# Fitting two helices to a shallow patch on ketosteroid isomerase

How does a binder grip a surface with so few handles? This site on a ketosteroid isomerase from Actinomycetes is rich in glycine and alanine, which leave backbone exposed. Between them lie greasy methionines and leucines, flanked by aspartates. A partner has to cover the hydrocarbon while accommodating the polar groups beside it.

The binder is a 75-residue miniprotein, and each mutant is compared with the running best. All structures and outcomes here are computed, and none has been checked by experiment.

Target sequence: MTTPLQTLSSYNDALAAGDMDAFVALLAPEIVWHQPGSHPLSGDHTGPGAVLDLLGGFMTASAGTFQVRPTDAPRVNGDLVALPVEFSGAREGRADLAMAGTDLFRISGGLIREVWLFSADQDVENAFWA

Starting binder: SFFGNLTPEQRELLEELRKLKRFYFAMKQQHFNQLEENKEKGLDTPEEREKIYKKMRNMLKYFVREAEKILEALQ

The two are predicted to dock like this:
């Protein structure tokens, strides 16, 4: 009986360890990951494969500099967990990205089923990933 | 065999391989950057190096296994 917070902790641990099998195992088959804005990686990414492609897209575009780190404790409401984050990266010819945001996770049955990113400055984020 | 011609399924598998390769090399670059950053900050200890090496090894194992699945599907 895994709680939403335990699932999120396992998710963060898997990413920190580079354990892609553990990471993917925490994603529901029907997961939808909602990236905000109007840049090439914006929109809804459905299924664990698409979520991996999204992560890969950010990593490739940033030449490996893309990072997301929690900035405060997660906040829970039932199946929903709001995690304050900072995401950052560098791209040649652009100002470095360092932006506050919130990842809202919907977690049930030990699986991440839906995620929304809320970004502090959508225009800056759009321009950085364009 | 299809000399110079790929089926739609084969084309998708090769695109998956290209994405996997790009992801692996991006992650490798991130780990290399971490090693260099630790040296610059005076945080380059054997313990910290080993943590990063383990991440690199995990990513390589993942890459090899996923590439093998794609190659099996290509026959």
């Amino acid at each position: 009986m895994t709680t939403p917070l335990q699932t999120l902790s396992s998710y963060n641990d898997a990413l920190a360890a580079g354990d892609m099998d553990a990471f993917v195992a925490l994603l529901a088959p029907e997961i939808v990951w909602h990236q905000p804005g109007s840049h090439p990686l914006s929109g809804d990414h459905t299924g664990p494969g698409a979520v991996l492609d999204l992560l890969g897209g950010f990593m490739t575009a940033s030449a490996g500099t893309f990072q997301v780190r929690p900035t405060d404790a997660p906040r829970v409401n039932g199946d929903l967990v709001a995690l304050p984050v900072e995401f950052s990266g560098a791209r040649e010819g652009r100002a470095d990205l360092a932006m506050a945001g919130t990842d809202l996770f919907r977690i049930s049955g030990g699986l991440i089923r839906e995620v929304w990113l809320f970004s502090a400055d959508q225009d800056v984020e759009n321009a950085f990933w364009a | 065999s299809f000399f110079g011609n790929l089926t739609p399924e084969q084309r998708e598998l090769l695109e998956e391989l290209r994405k996997l390769k790009r992801f692996y090399f991006a992650m490798k670059q991130q780990h290399f950057n971490q090693l260099e950053e630790n040296k610059e900050k005076g945080l380059d200890t054997p313990e910290e190096r080993e943590k990063i090496y383990k991440k690199m090894r995990n990513m390589l194992k993942y890459f090899v296994r996923e590439a093998e699945k794609i190659l099996e599907a290509l026959q």

At the start, the binder's first helix lays Phe23, Ala26, Met27 and Gln30 along the target's surface, while Lys19 forms a salt bridge with target Asp53. The second helix covers target Met20, hydrogen-bonds to nearby backbone and pairs Arg65 with target Asp21.

## The two methionines and their surroundings

The first mutant is Y62R, replacing a second-helix tyrosine that rests on target Met20. The change is predicted to be severely damaging, and no reliable complex emerges. A flat ring is a natural partner for methionine, and a flexible, charged arginine probably covers it poorly.

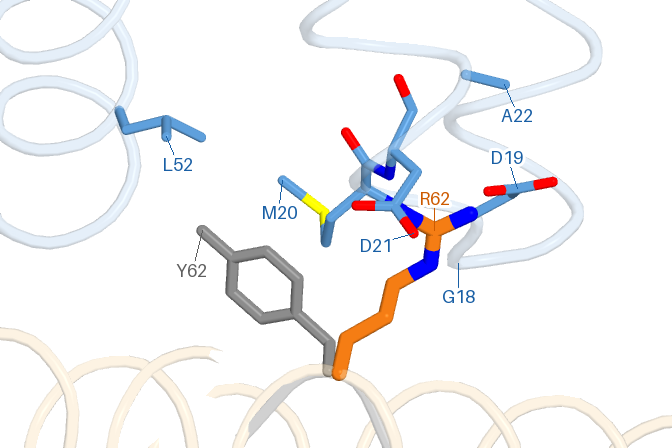
Y62R overlaid on the earlier pose near target Met20, Asp21 and Leu52, with the old side chain gray, the new one orange and target residues blue. Here and below, any dashes link polar atoms that lie close in one sampled model; only those that persist from model to model count as bonds in the text.

R22D reverses the charge of a first-helix arginine that only grazes target Thr60. Predicted affinity rises, and this becomes the running best. Asp22 settles against Thr60, so the shorter side chain may simply fit this arrangement better.

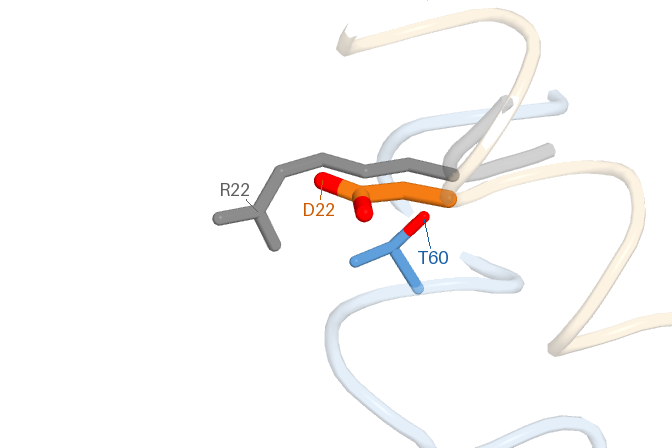
R22D beside target Thr60.

Next come K19Q, F23Y and M27W. Lys19 pairs with target Asp53, Phe23 lies across target Met20, Leu55, Gly56 and Met59, and Met27 also touches that last methionine. Predicted affinity falls steeply, with no dependable pose. The lost charge, the added hydroxyl or the bulky indole could each be responsible.

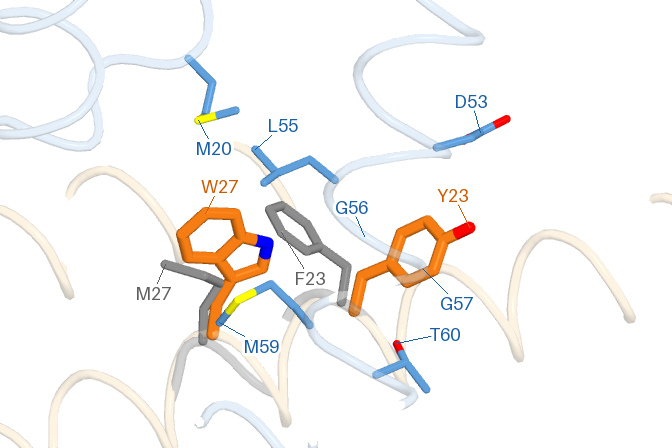
F23Y and M27W among target Met20, Leu55, Gly56 and Met59.

M59L alters the binder's own Met59, which leans on target Met20 from the second helix. Predicted affinity is much lower, and the model cannot settle on a complex. Leucine is also hydrophobic, so the likely issue is shape: its branched side chain cannot follow the same path as methionine's.

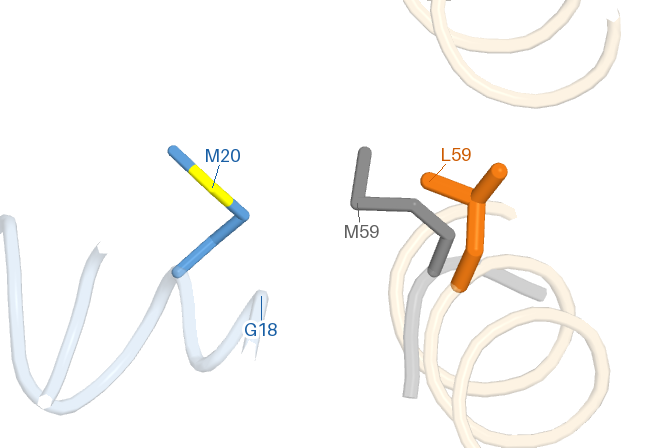
M59L near target Gly18 and Met20.

The following mutant combines A26L, Q29E and Y62L. Ala26 sits against target Met59, Gln29 brushes target Ala63, and Tyr62 covers target Met20. The set is predicted to be highly damaging and yields no trustworthy pose. Crowding at 26 and loss of the ring at 62 are both plausible causes.

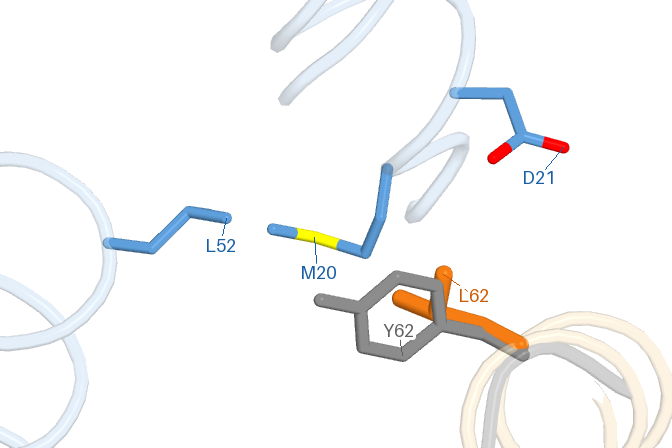
Y62L overlaid on the earlier pose near target Met20, Asp21 and Leu52.

A26G removes the methyl group that meets target Met59. Predicted affinity is lower. Gly26 makes only glancing contact, Phe23 loses its hold on the same methionine, and Gln30 gives up a hydrogen bond to the backbone of target Gly64. Added contacts from Gln29 and Lys55 apparently do not compensate, and glycine may also loosen the helix.

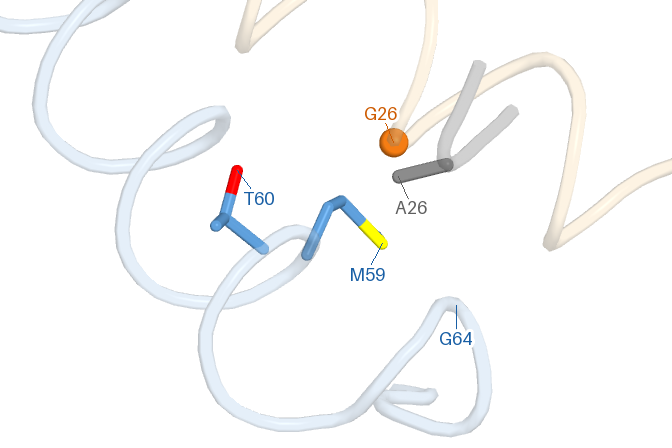
A26G near target Met59, Thr60 and Gly64.

## The acidic edges and the surface between them

D22E, Y62R and R65L arrive together. Asp22 touches target Thr60, Tyr62 lies on target Met20, and Arg65 pairs with target Asp21. Predicted affinity drops sharply, leaving no credible complex. Y62R does this on its own, so little can be learned about the other two changes.

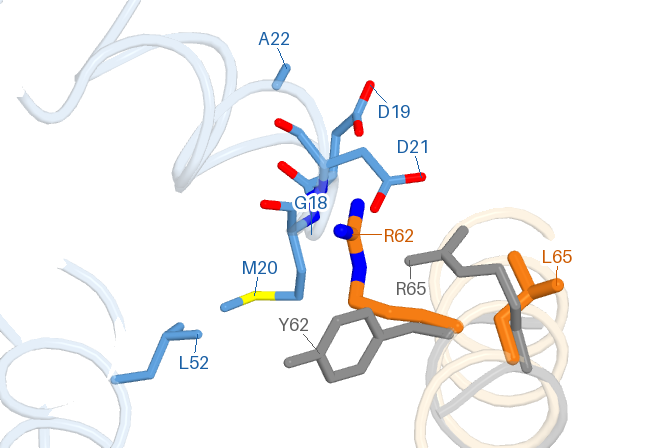
Y62R and R65L overlaid on the earlier pose near target Met20, Asp21 and Leu52.

Another triple mutant carries D22R, A26G and M27F. Asp22 rests on target Thr60, while Ala26 and Met27 both contact target Met59. The combination is predicted to be strongly advantageous, and all three changes enter the running best.

Arg22 now lies over target Gly56, Gly57 and Thr60 and forms a salt bridge with target Asp53. Arg18 joins it there as Lys19 loses its bridge. Phe27 spreads across target Leu15, Leu55 and Met59, and Phe23 gains target Leu52. Both Arg22 and Gly26 fared worse than their alternatives earlier, so context matters. Perhaps the small glycine and the new ring let the helix sit differently, bringing the arginines within reach of the aspartate, but no single change can take the credit.

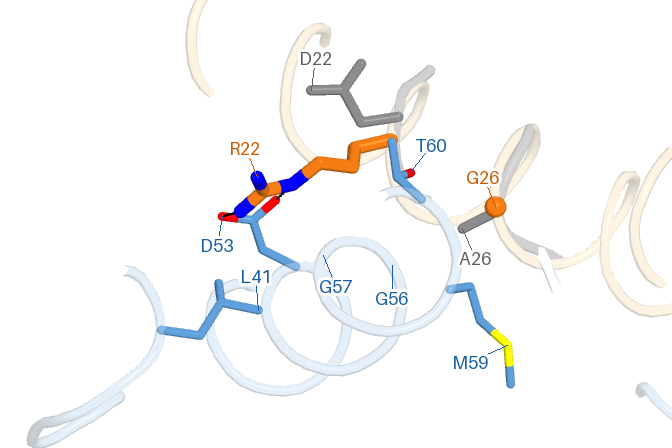
D22R and A26G near target Asp53, Gly56, Met59 and Thr60, with the old binder laid onto the new pose.

R22S, F23E and Q34T all fall on the first helix. Arg22 bridges to target Asp53, Phe23 contacts target Met20, Leu52 and Leu55, and Gln34 skims target Gln67. Predicted affinity is far lower, and no convincing pose remains. Removing a salt bridge while putting a carboxylate on a greasy patch is probably costly on both counts.

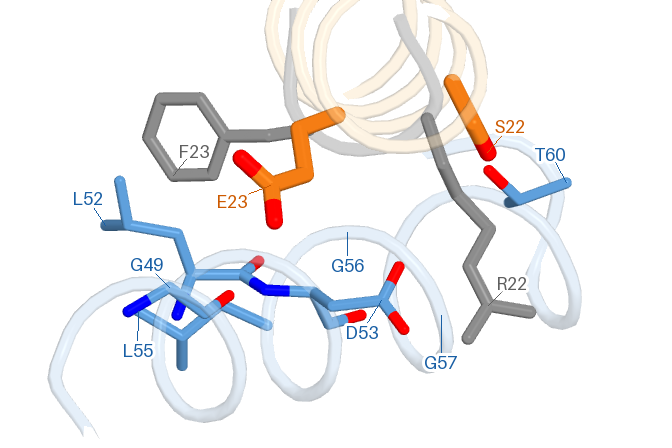
F23E and R22S overlaid on the earlier pose near target Leu52, Asp53, Leu55 and Gly56.

## The backbone rim and the leucine patch

K55Y replaces a second-helix lysine that runs along target Ala16, Ala17 and Gly18. The change is predicted to be very damaging. Tyr55 keeps those contacts and even hydrogen-bonds to the backbone of target Leu15, but Phe23, Phe27 and Asn58 each lose a contact. The rigid ring may disturb the fit elsewhere, and it lacks the positive charge that suits carbonyls at the end of a helix.

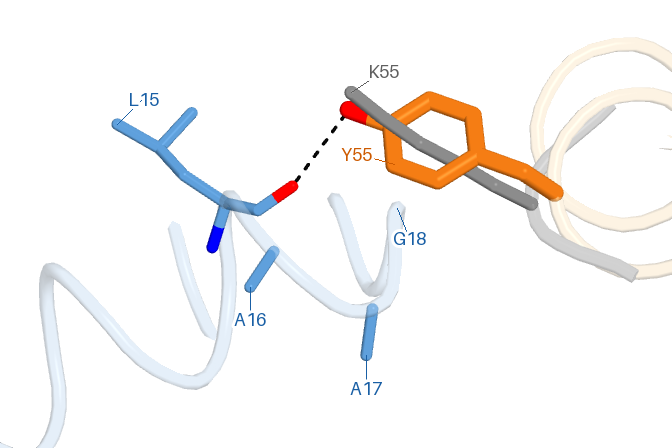
K55Y beside target Leu15, Ala16, Ala17 and Gly18.

F23L and R65F change one residue on each helix. Phe23 spans target Met20, Leu52 and Leu55, and Arg65 pairs with target Asp21. Predicted affinity falls a long way. Leu23 reaches only Leu52, Phe65 finds no stable partner, and Arg18 loses its bridge to target Asp53. Reduced packing and lost charge pairs could both contribute.

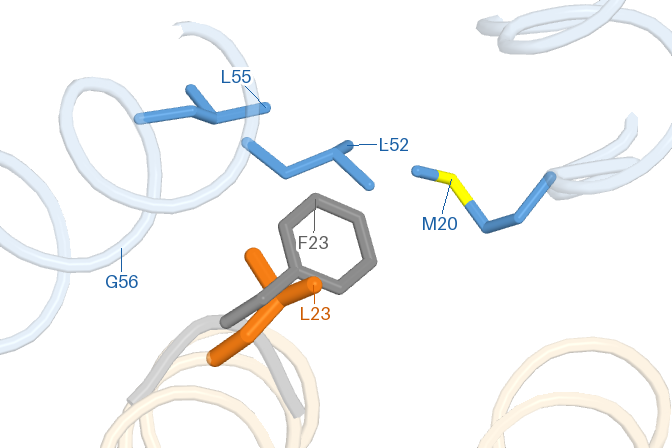
F23L among target Met20, Leu52, Leu55 and Gly56.

F23H puts a different ring on those same three hydrophobic target residues. It is predicted to be severely damaging, with no well-defined complex. Histidine is smaller and more polar than phenylalanine, and this patch probably offers its nitrogens little in exchange for the water they would shed.

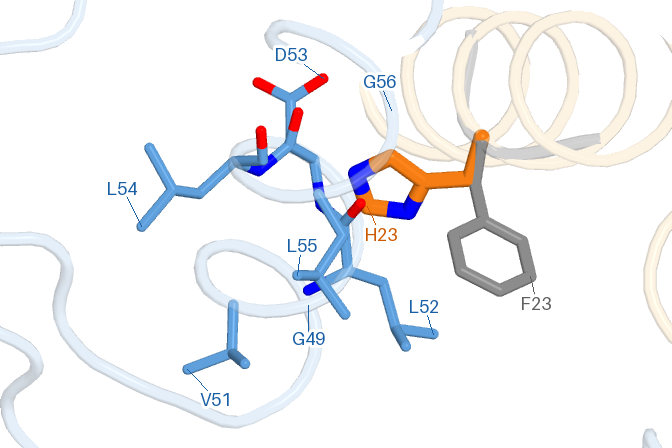
F23H overlaid on the earlier pose near target Leu52, Leu55 and Gly56.

Q29I and K55R act on opposite margins of the site, where Gln29 touches target Ala63 and Lys55 lines target Ala16 through Gly18. Predicted affinity is higher, and both changes carry forward into the running best. Ile29 keeps the Ala63 contact with a nonpolar side chain. Arg55 hydrogen-bonds to the backbone of target Leu15 and Ala16, and Tyr62 gains target Leu52. Arginine's several donors seem well matched to exposed carbonyls, though the contributions of the two changes cannot be separated.

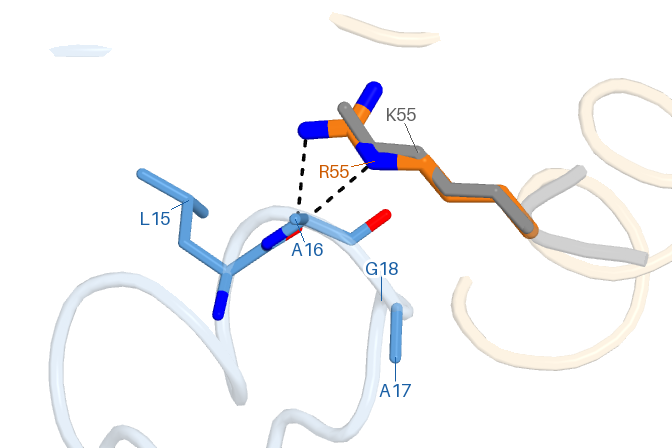
K55R beside target Leu15, Ala16, Ala17 and Gly18.

## Along the first helix, from the aspartate to the loop

K21T, R22D and F63Y come next. Neither Lys21 nor Phe63 touches the target consistently, whereas Arg22 pairs with target Asp53 and covers target Gly56 and Gly57. Predicted affinity is much lower. Thr21 and Tyr63 make no lasting contact, and Asp22 only brushes target Thr60. Lys19 regains its salt bridge, but both arginine bridges disappear, which casts suspicion on position 22.

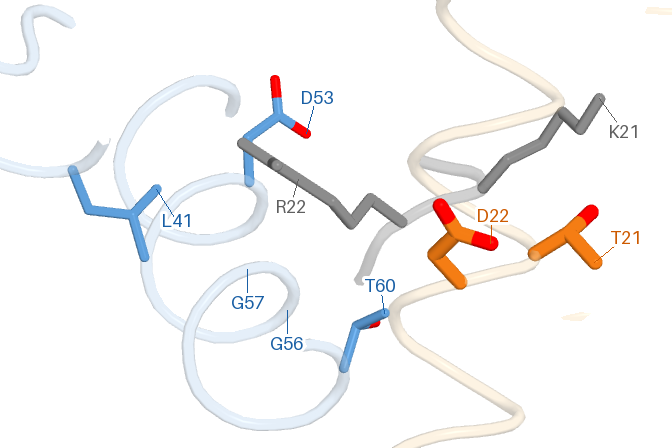
R22D and K21T near target Asp53, Gly56, Gly57 and Thr60.

F23L is now paired with F32L. Phe23 rests on target Met20 and Leu52, while Phe32 has no regular target contact. Predicted affinity falls steeply. Leu23 touches target Leu52, Leu55 and Gly56 but misses Met20, and Arg18 loses its salt bridge. Both Leu23 mutants share those two losses, suggesting that the ring's reach matters, although neither tests the change alone.

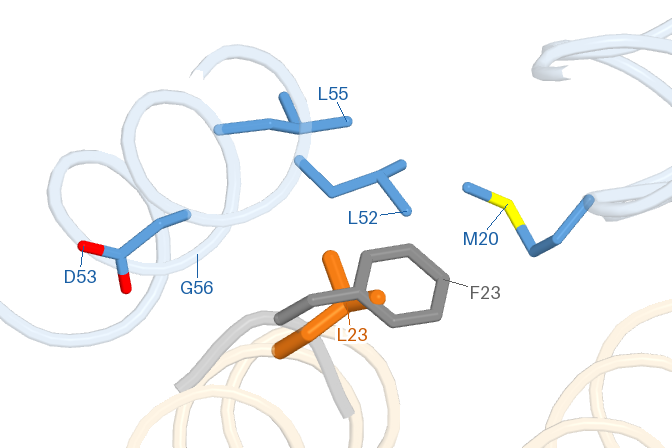
F23L among target Met20, Leu52, Leu55 and Gly56.

R22D by itself removes the arginine lying on target Asp53, Gly56 and Gly57. It is predicted to be highly damaging. Asp22 contacts target Thr60 and Lys19 pairs with Asp53 again, but both arginine bridges go, along with Asn33's hydrogen bond to target Gly64. The same change helped the starting design, where Arg22 hardly met the target. Arginine's value here seems to depend on being placed to reach the aspartate.

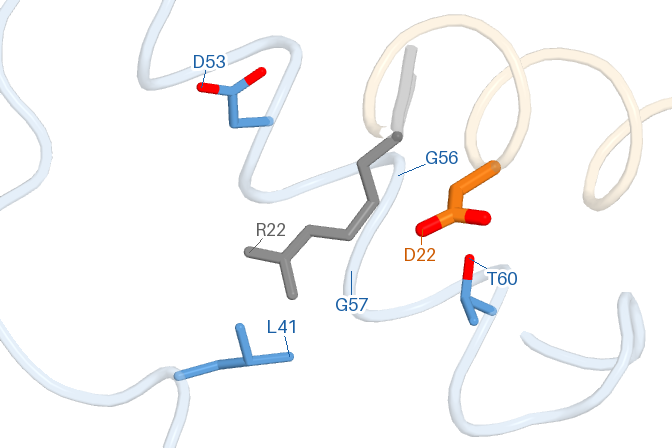
R22D near target Asp53, Gly56, Gly57 and Thr60.

N5K, Q30N and R65K are spread across the binder. Asn5 sits in a loop without lasting target contact, Gln30 meets target Met59 and Gly64, and Arg65 pairs with target Asp21. Predicted affinity is far lower, and the complex has no reliable pose. The two interface changes preserve chemical type but shorten reach, which may be enough to break the fit.

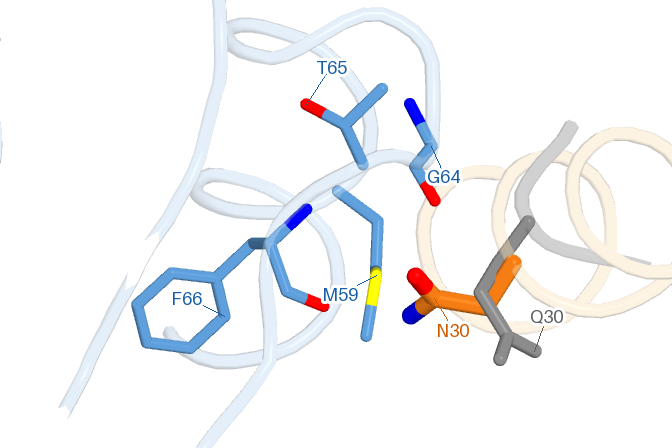
Q30N overlaid on the earlier pose near target Met59, Gly64 and Phe66.

## The whole interface

The best design overall differs from the start by A26G, M27F, Q29I and K55R, with position 22 back at its original arginine. Its interface is modelled with confidence, and its predicted affinity is much higher than that of the starting binder.

Final binder: SFFGNLTPEQRELLEELRKLKRFYFGFKIQHFNQLEENKEKGLDTPEEREKIYKRMRNMLKYFVREAEKILEALQ

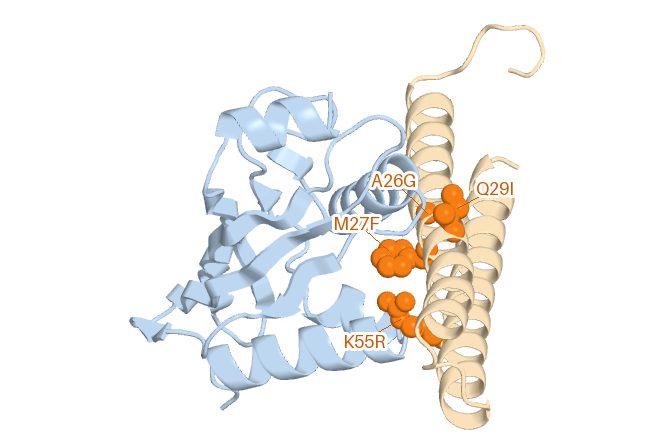
The final complex, with the target pale blue, the binder pale orange and side chains that differ from the start shown as orange spheres.

The predictions favor a hydrophobic center with specific shapes. Binder Phe23 and Tyr62 cover target Met20 and Leu52, the binder's unbranched Met59 also meets Met20, and Phe27 lies on target Leu55 and Met59. Gly26 belongs to the favored combination with Arg22 and Phe27, but is unfavorable alone.

Around that center, they favor long, positively charged side chains: Arg18 and Arg22 at target Asp53, and Arg55 at the backbone of target Leu15 and Ala16. Arg65 pairs with target Asp21, though it is never changed in isolation. Binder Ile29, Gln30 and Asn33 meet the loop at target Ala63 and Gly64, and Asn58 hydrogen-bonds to the backbone of target Ala17.

The changes to avoid, by these predictions, are a smaller or more polar residue at binder position 23, arginine at 62, leucine at 59, tyrosine at 55, and aspartate at 22 once the arginine there can reach target Asp53.